# Mutating an antibody Fv against antibiotic biosynthesis monooxygenase

Target, antibiotic biosynthesis monooxygenase: MVVEYIRYALTTHTPDELIAAYGLAAKHLGAAPECASYEVAQCEEVPASVTVRITWESTDAHLNGFRKGPNFPPFLSAIRPFIPEIAEMRHYAVKDSWTRA

Starting Fv, numbered sequentially along each chain: VH: EVQLVQSGAEVKKPGESLKISCKGSGYTSRISLDGWVRQMPGKGLEWMGDIITIFDFATYSEKFKVQVTISADKSISTAYLQWSSLKASDTAMYYCARSPAKPNQVPTFAFHYWGQGTLVTVSS VL: DIVMTQTPLSLSVTPGQPASISCRSSQSLENYFGNIDLHWYLQKPGQSPQLLIYKASNRASGVPDRFSGSGSGTDFTLKISRVEAEDVGVYYCSQYYFLLRTFGQGTKVEIK

All structures and outcomes here are computed predictions, untested by experiment.

## 1. VH F109Y + VL Y32S

Is this mutant's predicted binding tightened or loosened?

Result: Seemingly neither, so the starting design stays. VH Y109 gains a hydrogen bond to the backbone of target R80 but leaves P81. The small VL serine gives up tyrosine's contacts with target L24, S77 and A78. Gain and loss may cancel.

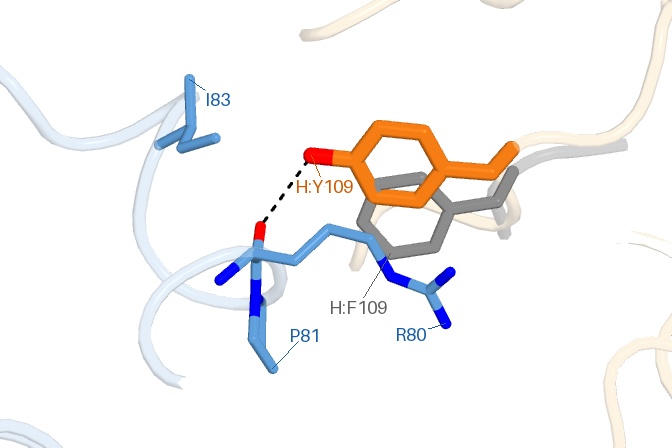
VH F109Y beside target R80, P81 and I83, with the old side chain gray, the new one orange and the target blue. The close-ups each come from a single predicted structure, whose polar contacts are dashed; only those that persist from model to model count as bonds in the text.

## 2. VH R30V + VL Y32N

Should this mutant bind less or more avidly than the best design so far?

Result: Far less avidly, by prediction, and it is dropped. VH R30 originally grazes target I86 and A87, while VL Y32 rests against target L24, S77 and A78. The mutant cannot be placed reliably, so its contacts offer no explanation.

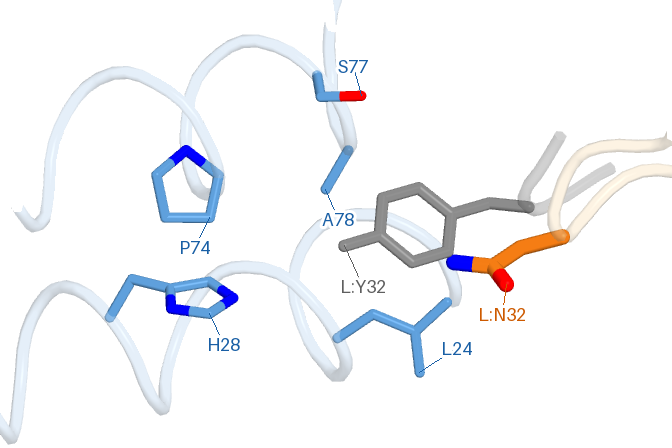
VL Y32N with target L24, H28, P74, S77 and A78.

## 3. VH R30Q + VH F55L

Claim: this mutant is a better predicted binder than the best design so far. Agree or disagree?

Result: Disagree; it fares far worse and is discarded. VH F55 nestles against target R67, F72, L76, I83 and M89, a largely hydrophobic patch that leucine may fill poorly. However, no dependable complex emerges, and losing VH R30 again could also matter.

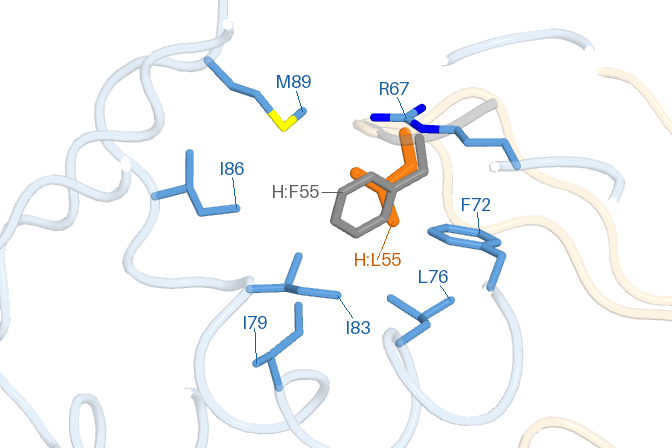
VH F55L with target R67, F72, L76, I83 and M89.

## 4. VH P103A + VL Y96D

Should these mutations go into affinity maturation?

Result: Optional; predicted binding seems unaffected, and they are left out. VL D96 forms a salt bridge and a backbone hydrogen bond with target R80. Perhaps offsetting this, VL D37 loses its own bridge, and positive VL R101 approaches that arginine. VH A103 loses proline's backbone hydrogen bond to target T11.

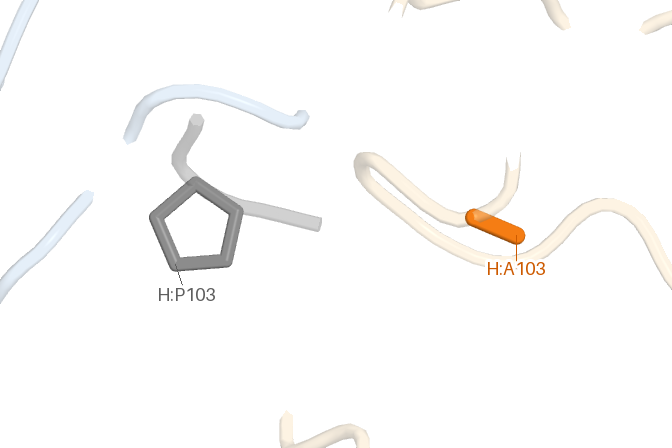
VH P103A, with the old binder laid onto the new pose and no target residue near enough to draw.

## 5. VH I31K + VL R101S

Do these mutations tighten or loosen modelled binding?

Result: They appear to loosen it and are not kept. VH K31 retains isoleucine's contacts with target I83 and P84 and hydrogen-bonds to the I86 backbone. VL position 101 has no stable contact either way. Backbone hydrogen bonds to target R80 appear, while the one from VH F55 to target R67 disappears, a possible cause of the decline.

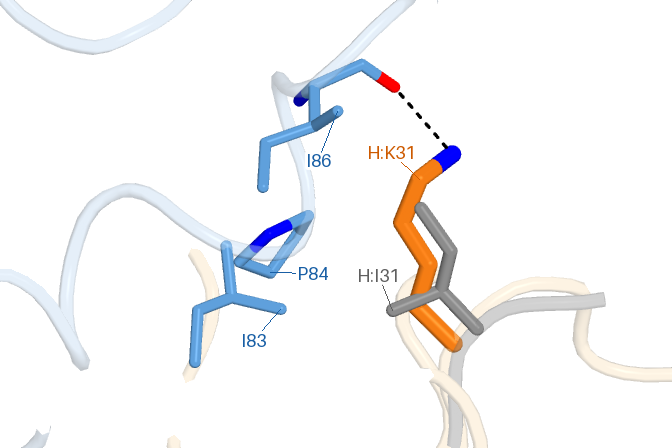
VH I31K with target I83, P84 and I86.

## 6. VH A101W + VL Y32F

Would you expect this mutant to bind less or more avidly than the best design so far?

Result: Far less avidly, as modelled, so it is rejected. VH A101 sits against target P84, where tryptophan may be too bulky, whereas VL Y32 loses only a hydroxyl. Without a trustworthy bound structure, the blame remains uncertain.

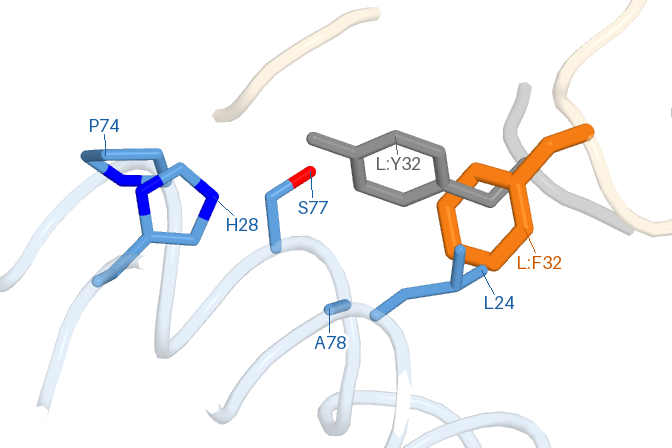
VL Y32F with target L24, H28, P74, S77 and A78.

## 7. VH I31K + VH N104S

Claim: this mutant outdoes the best design so far. Agree or disagree?

Result: Agree; it is predicted to bind better, and both mutations carry forward. VH K31 keeps the contacts with target I83 and P84 and adds hydrogen bonds to the P84 and I86 backbones, which isoleucine's side chain cannot make. VH position 104 still only brushes target T11 and T12. The same lysine appears in losing mutant 5, so the partner mutation seems to matter.

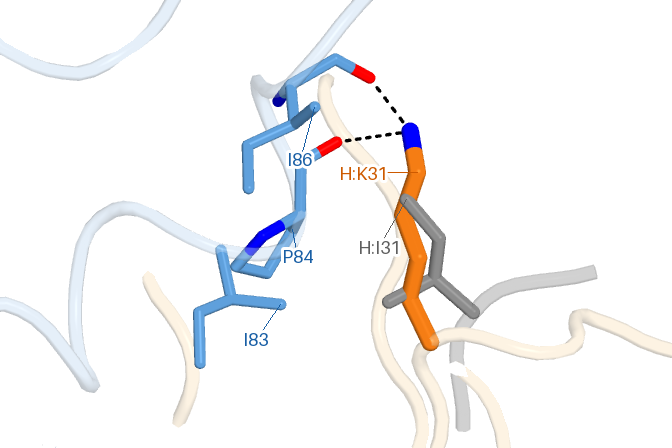
VH I31K with target I83, P84 and I86.

## 8. VH F57I + VH F109W

Does this pair belong in affinity maturation?

Result: No; it severely undermines predicted binding and yields no reliable complex. Isoleucine may cover target F72 and L76 less well than the VH F57 ring, and tryptophan may crowd target R80, where VH F109 lies. Neither mutation is tested alone.

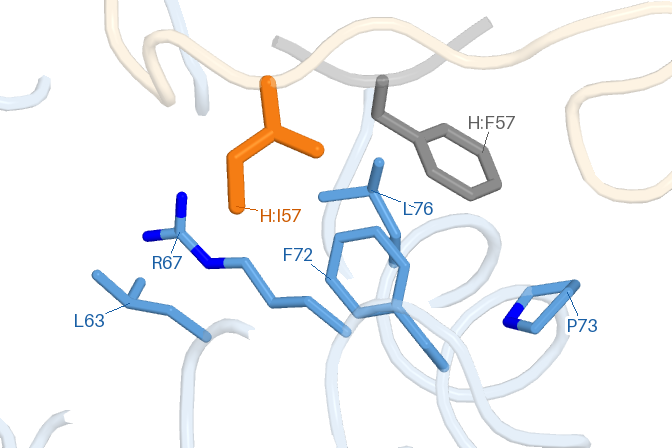
VH F57I with target L63, R67, F72, P73 and L76.

## 9. VH F57Y + VH A101L

With these mutations, is computed binding tighter or looser?

Result: Tighter, by the look of it, and both are kept. VH Y57 preserves the ring contact with target F72 and L76, while VH L101 offers target P84 more hydrophobic surface than alanine, which may help. Elsewhere, some packing shifts and VL D37 regains the salt bridge to target R80 lost in mutant 7.

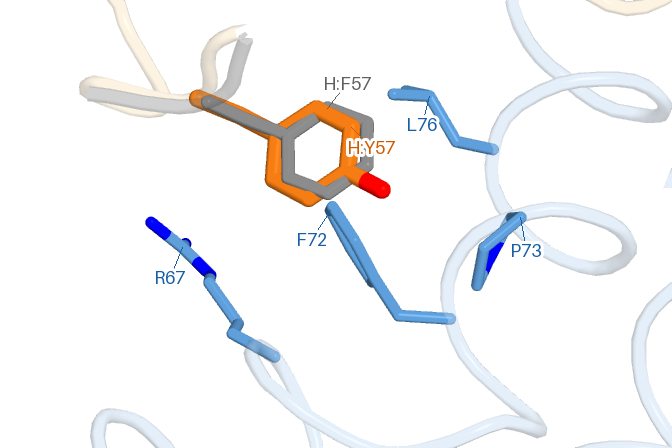
VH F57Y with target R67, F72, P73 and L76.

## 10. VH I52L + VH V106P + VL F33Y

Is this mutant expected to bind less or more avidly than the best design so far?

Result: About equally, and it is not adopted. VH L52 touches target L76 as well as I83, VH P106 stays against target T12, and VL Y33 adds a hydrogen bond to the backbone of target A78. The extra contacts bring no evident benefit.

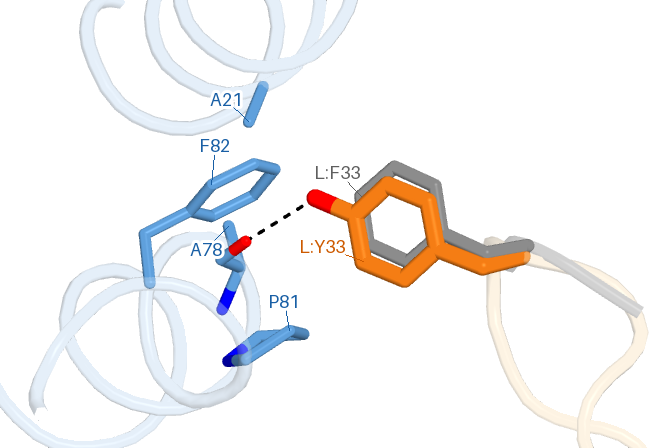
VL F33Y with target A21, A78, P81 and F82.

## 11. VH L101I + VH K102W

Claim: these mutations improve on the best design so far. Agree or disagree?

Result: Disagree; predicted binding is much worse, and both are dropped. VH I101 reaches target I83 besides P84, and VH W102, like lysine, hardly meets target P84. VH K31 loses its packing against that proline, and VH P103 its hydrogen bond to target T11. The loop may accommodate the new shapes poorly, but the contacts scarcely explain so large a fall.

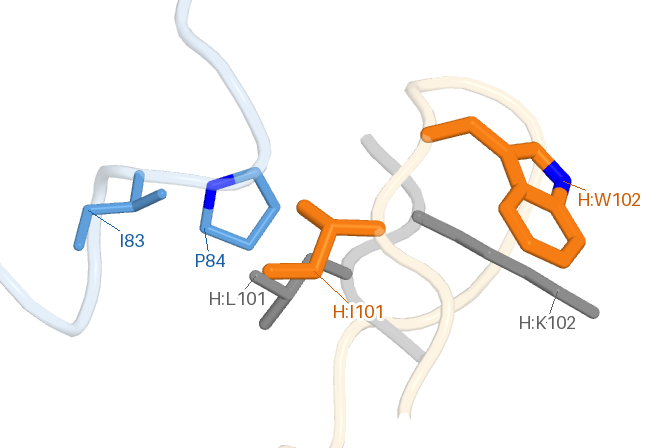
VH L101I + VH K102W with target I83 and P84.

## 12. VH P107G + VL F33Y + VL L99F

Should this trio go into affinity maturation?

Result: Yes; it boosts predicted binding and carries forward. VL F99 spans target L76, S77 and R80, where leucine meets P73 and L76. VL Y33 again hydrogen-bonds to the backbone of target A78, while VH G107 surrenders proline's contacts with target P81 and P84. Since VL F33Y also appears in neutral mutant 10, the broader VL F99 ring or a more flexible VH loop may contribute.

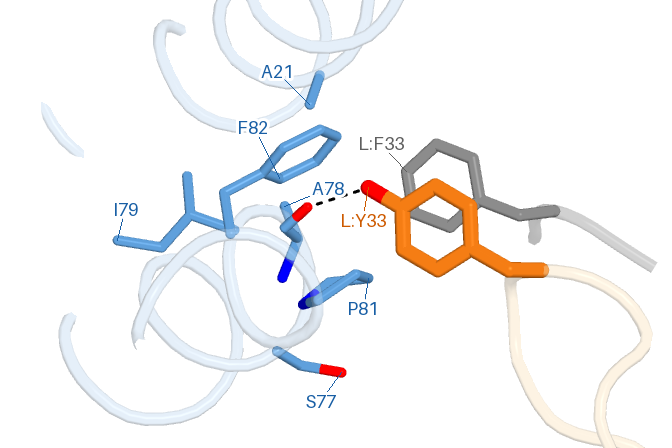
VL F33Y with target A21, S77, A78, P81 and F82.

## 13. VH S99Q + VH T108N

Is predicted binding tightened or loosened by this pair?

Result: Apparently tightened, and both stay. VH N108 settles against target P84, which threonine only skims. VH L101 regains contact with that proline, and VL Y32 meets target S77. VH position 99 has no lasting contact before or after, so any effect there is probably indirect.

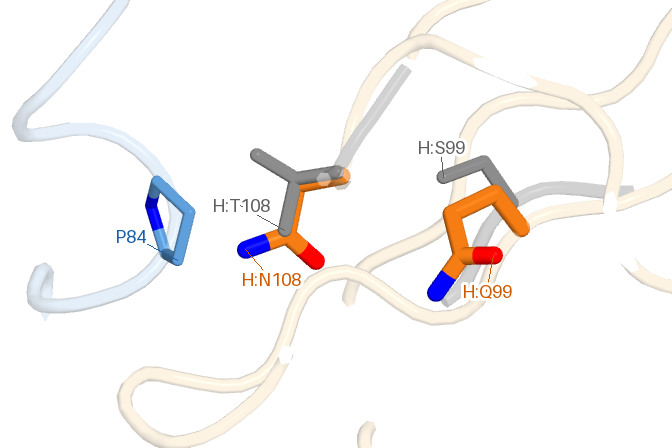
VH S99Q + VH T108N with target P84.

## 14. VL D37Y + VL F98D

Do you expect less or more avid binding than with the best design so far?

Result: Much less avid, by prediction, so neither is kept. VL Y37 touches target R80 but cannot replace aspartate's salt bridge. VL D98 abandons the ring's packing against target P73, P74 and S77. Either loss could account for the drop.

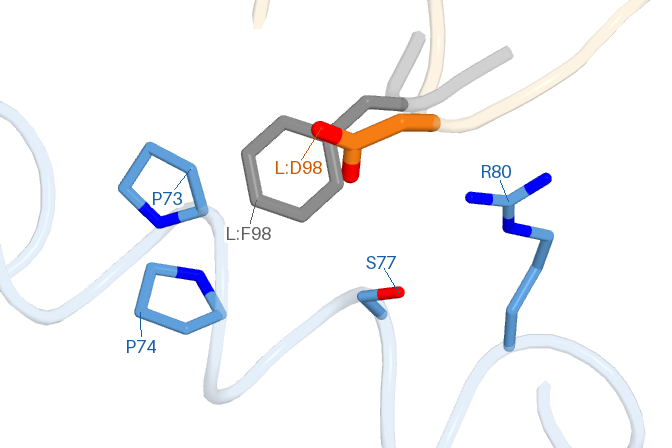
VL F98D with target P73, P74, S77 and R80.

## 15. VH P103A + VL Y96D

Claim: this pair now improves on the best design so far. Agree or disagree?

Result: Disagree; modelled binding is far worse, and it is rejected. VL D96 again takes over the salt bridge to target R80 from VL D37, with positive VL R101 nearby. VH P103 now lies against target P84 and E85, packing that alanine forfeits. This may be why a pair tolerated in mutant 4 is costly here.

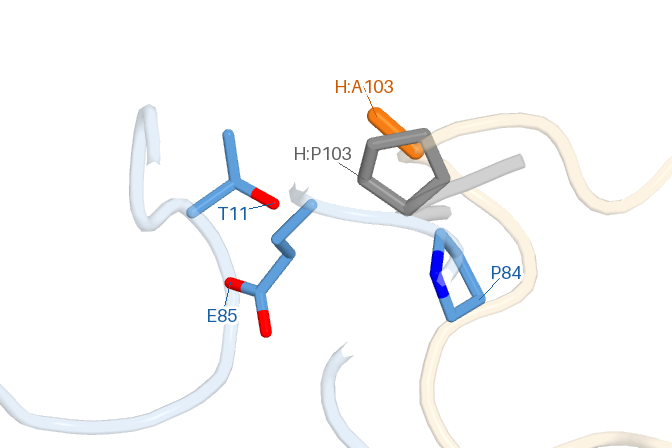
VH P103A with target T11, P84 and E85.

## What this target wants from a binder

Mutant 13 is the best overall, predicted to bind far better than the start through a confidently modelled interface. It carries VH I31K + F57Y + S99Q + A101L + N104S + P107G + T108N and VL F33Y + L99F.

Final design: VH: EVQLVQSGAEVKKPGESLKISCKGSGYTSRKSLDGWVRQMPGKGLEWMGDIITIFDYATYSEKFKVQVTISADKSISTAYLQWSSLKASDTAMYYCARQPLKPSQVGNFAFHYWGQGTLVTVSS VL: DIVMTQTPLSLSVTPGQPASISCRSSQSLENYYGNIDLHWYLQKPGQSPQLLIYKASNRASGVPDRFSGSGSGTDFTLKISRVEAEDVGVYYCSQYYFFLRTFGQGTKVEIK

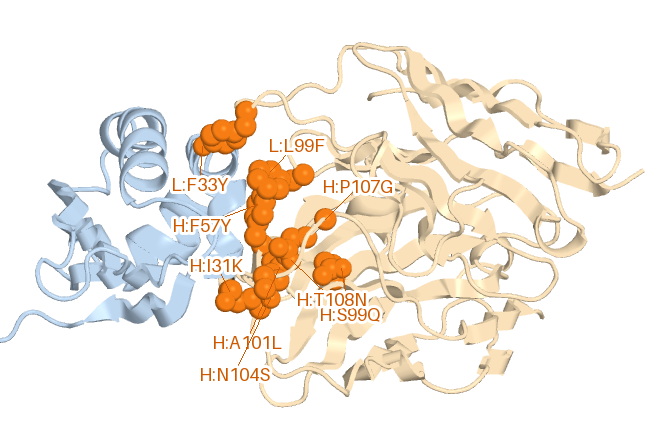
The final complex, with the target pale blue, the binder pale orange and side chains that differ from the start as orange spheres.

The predictions favor aromatic rings over the target's helical surface: VH F55 and Y57 on target F72 and L76, and VL F98 and F99 around target P73 and S77. Target R80 suits one acidic partner, VL D37, flanked by VH F109 and VL Y96. Target P84 suits medium-sized neighbors, VH L101, P103 and N108, while VH K31 and VL Y33 donate hydrogen bonds to the target backbone.

They disfavor removing the rings at VH 55, VH 57 or VL 98, placing tryptophan at VH 101, 102 or 109, and replacing VH R30, VL D37 or a well-packed VH P103. Every mutant combines mutations, so these preferences for individual positions remain inferences.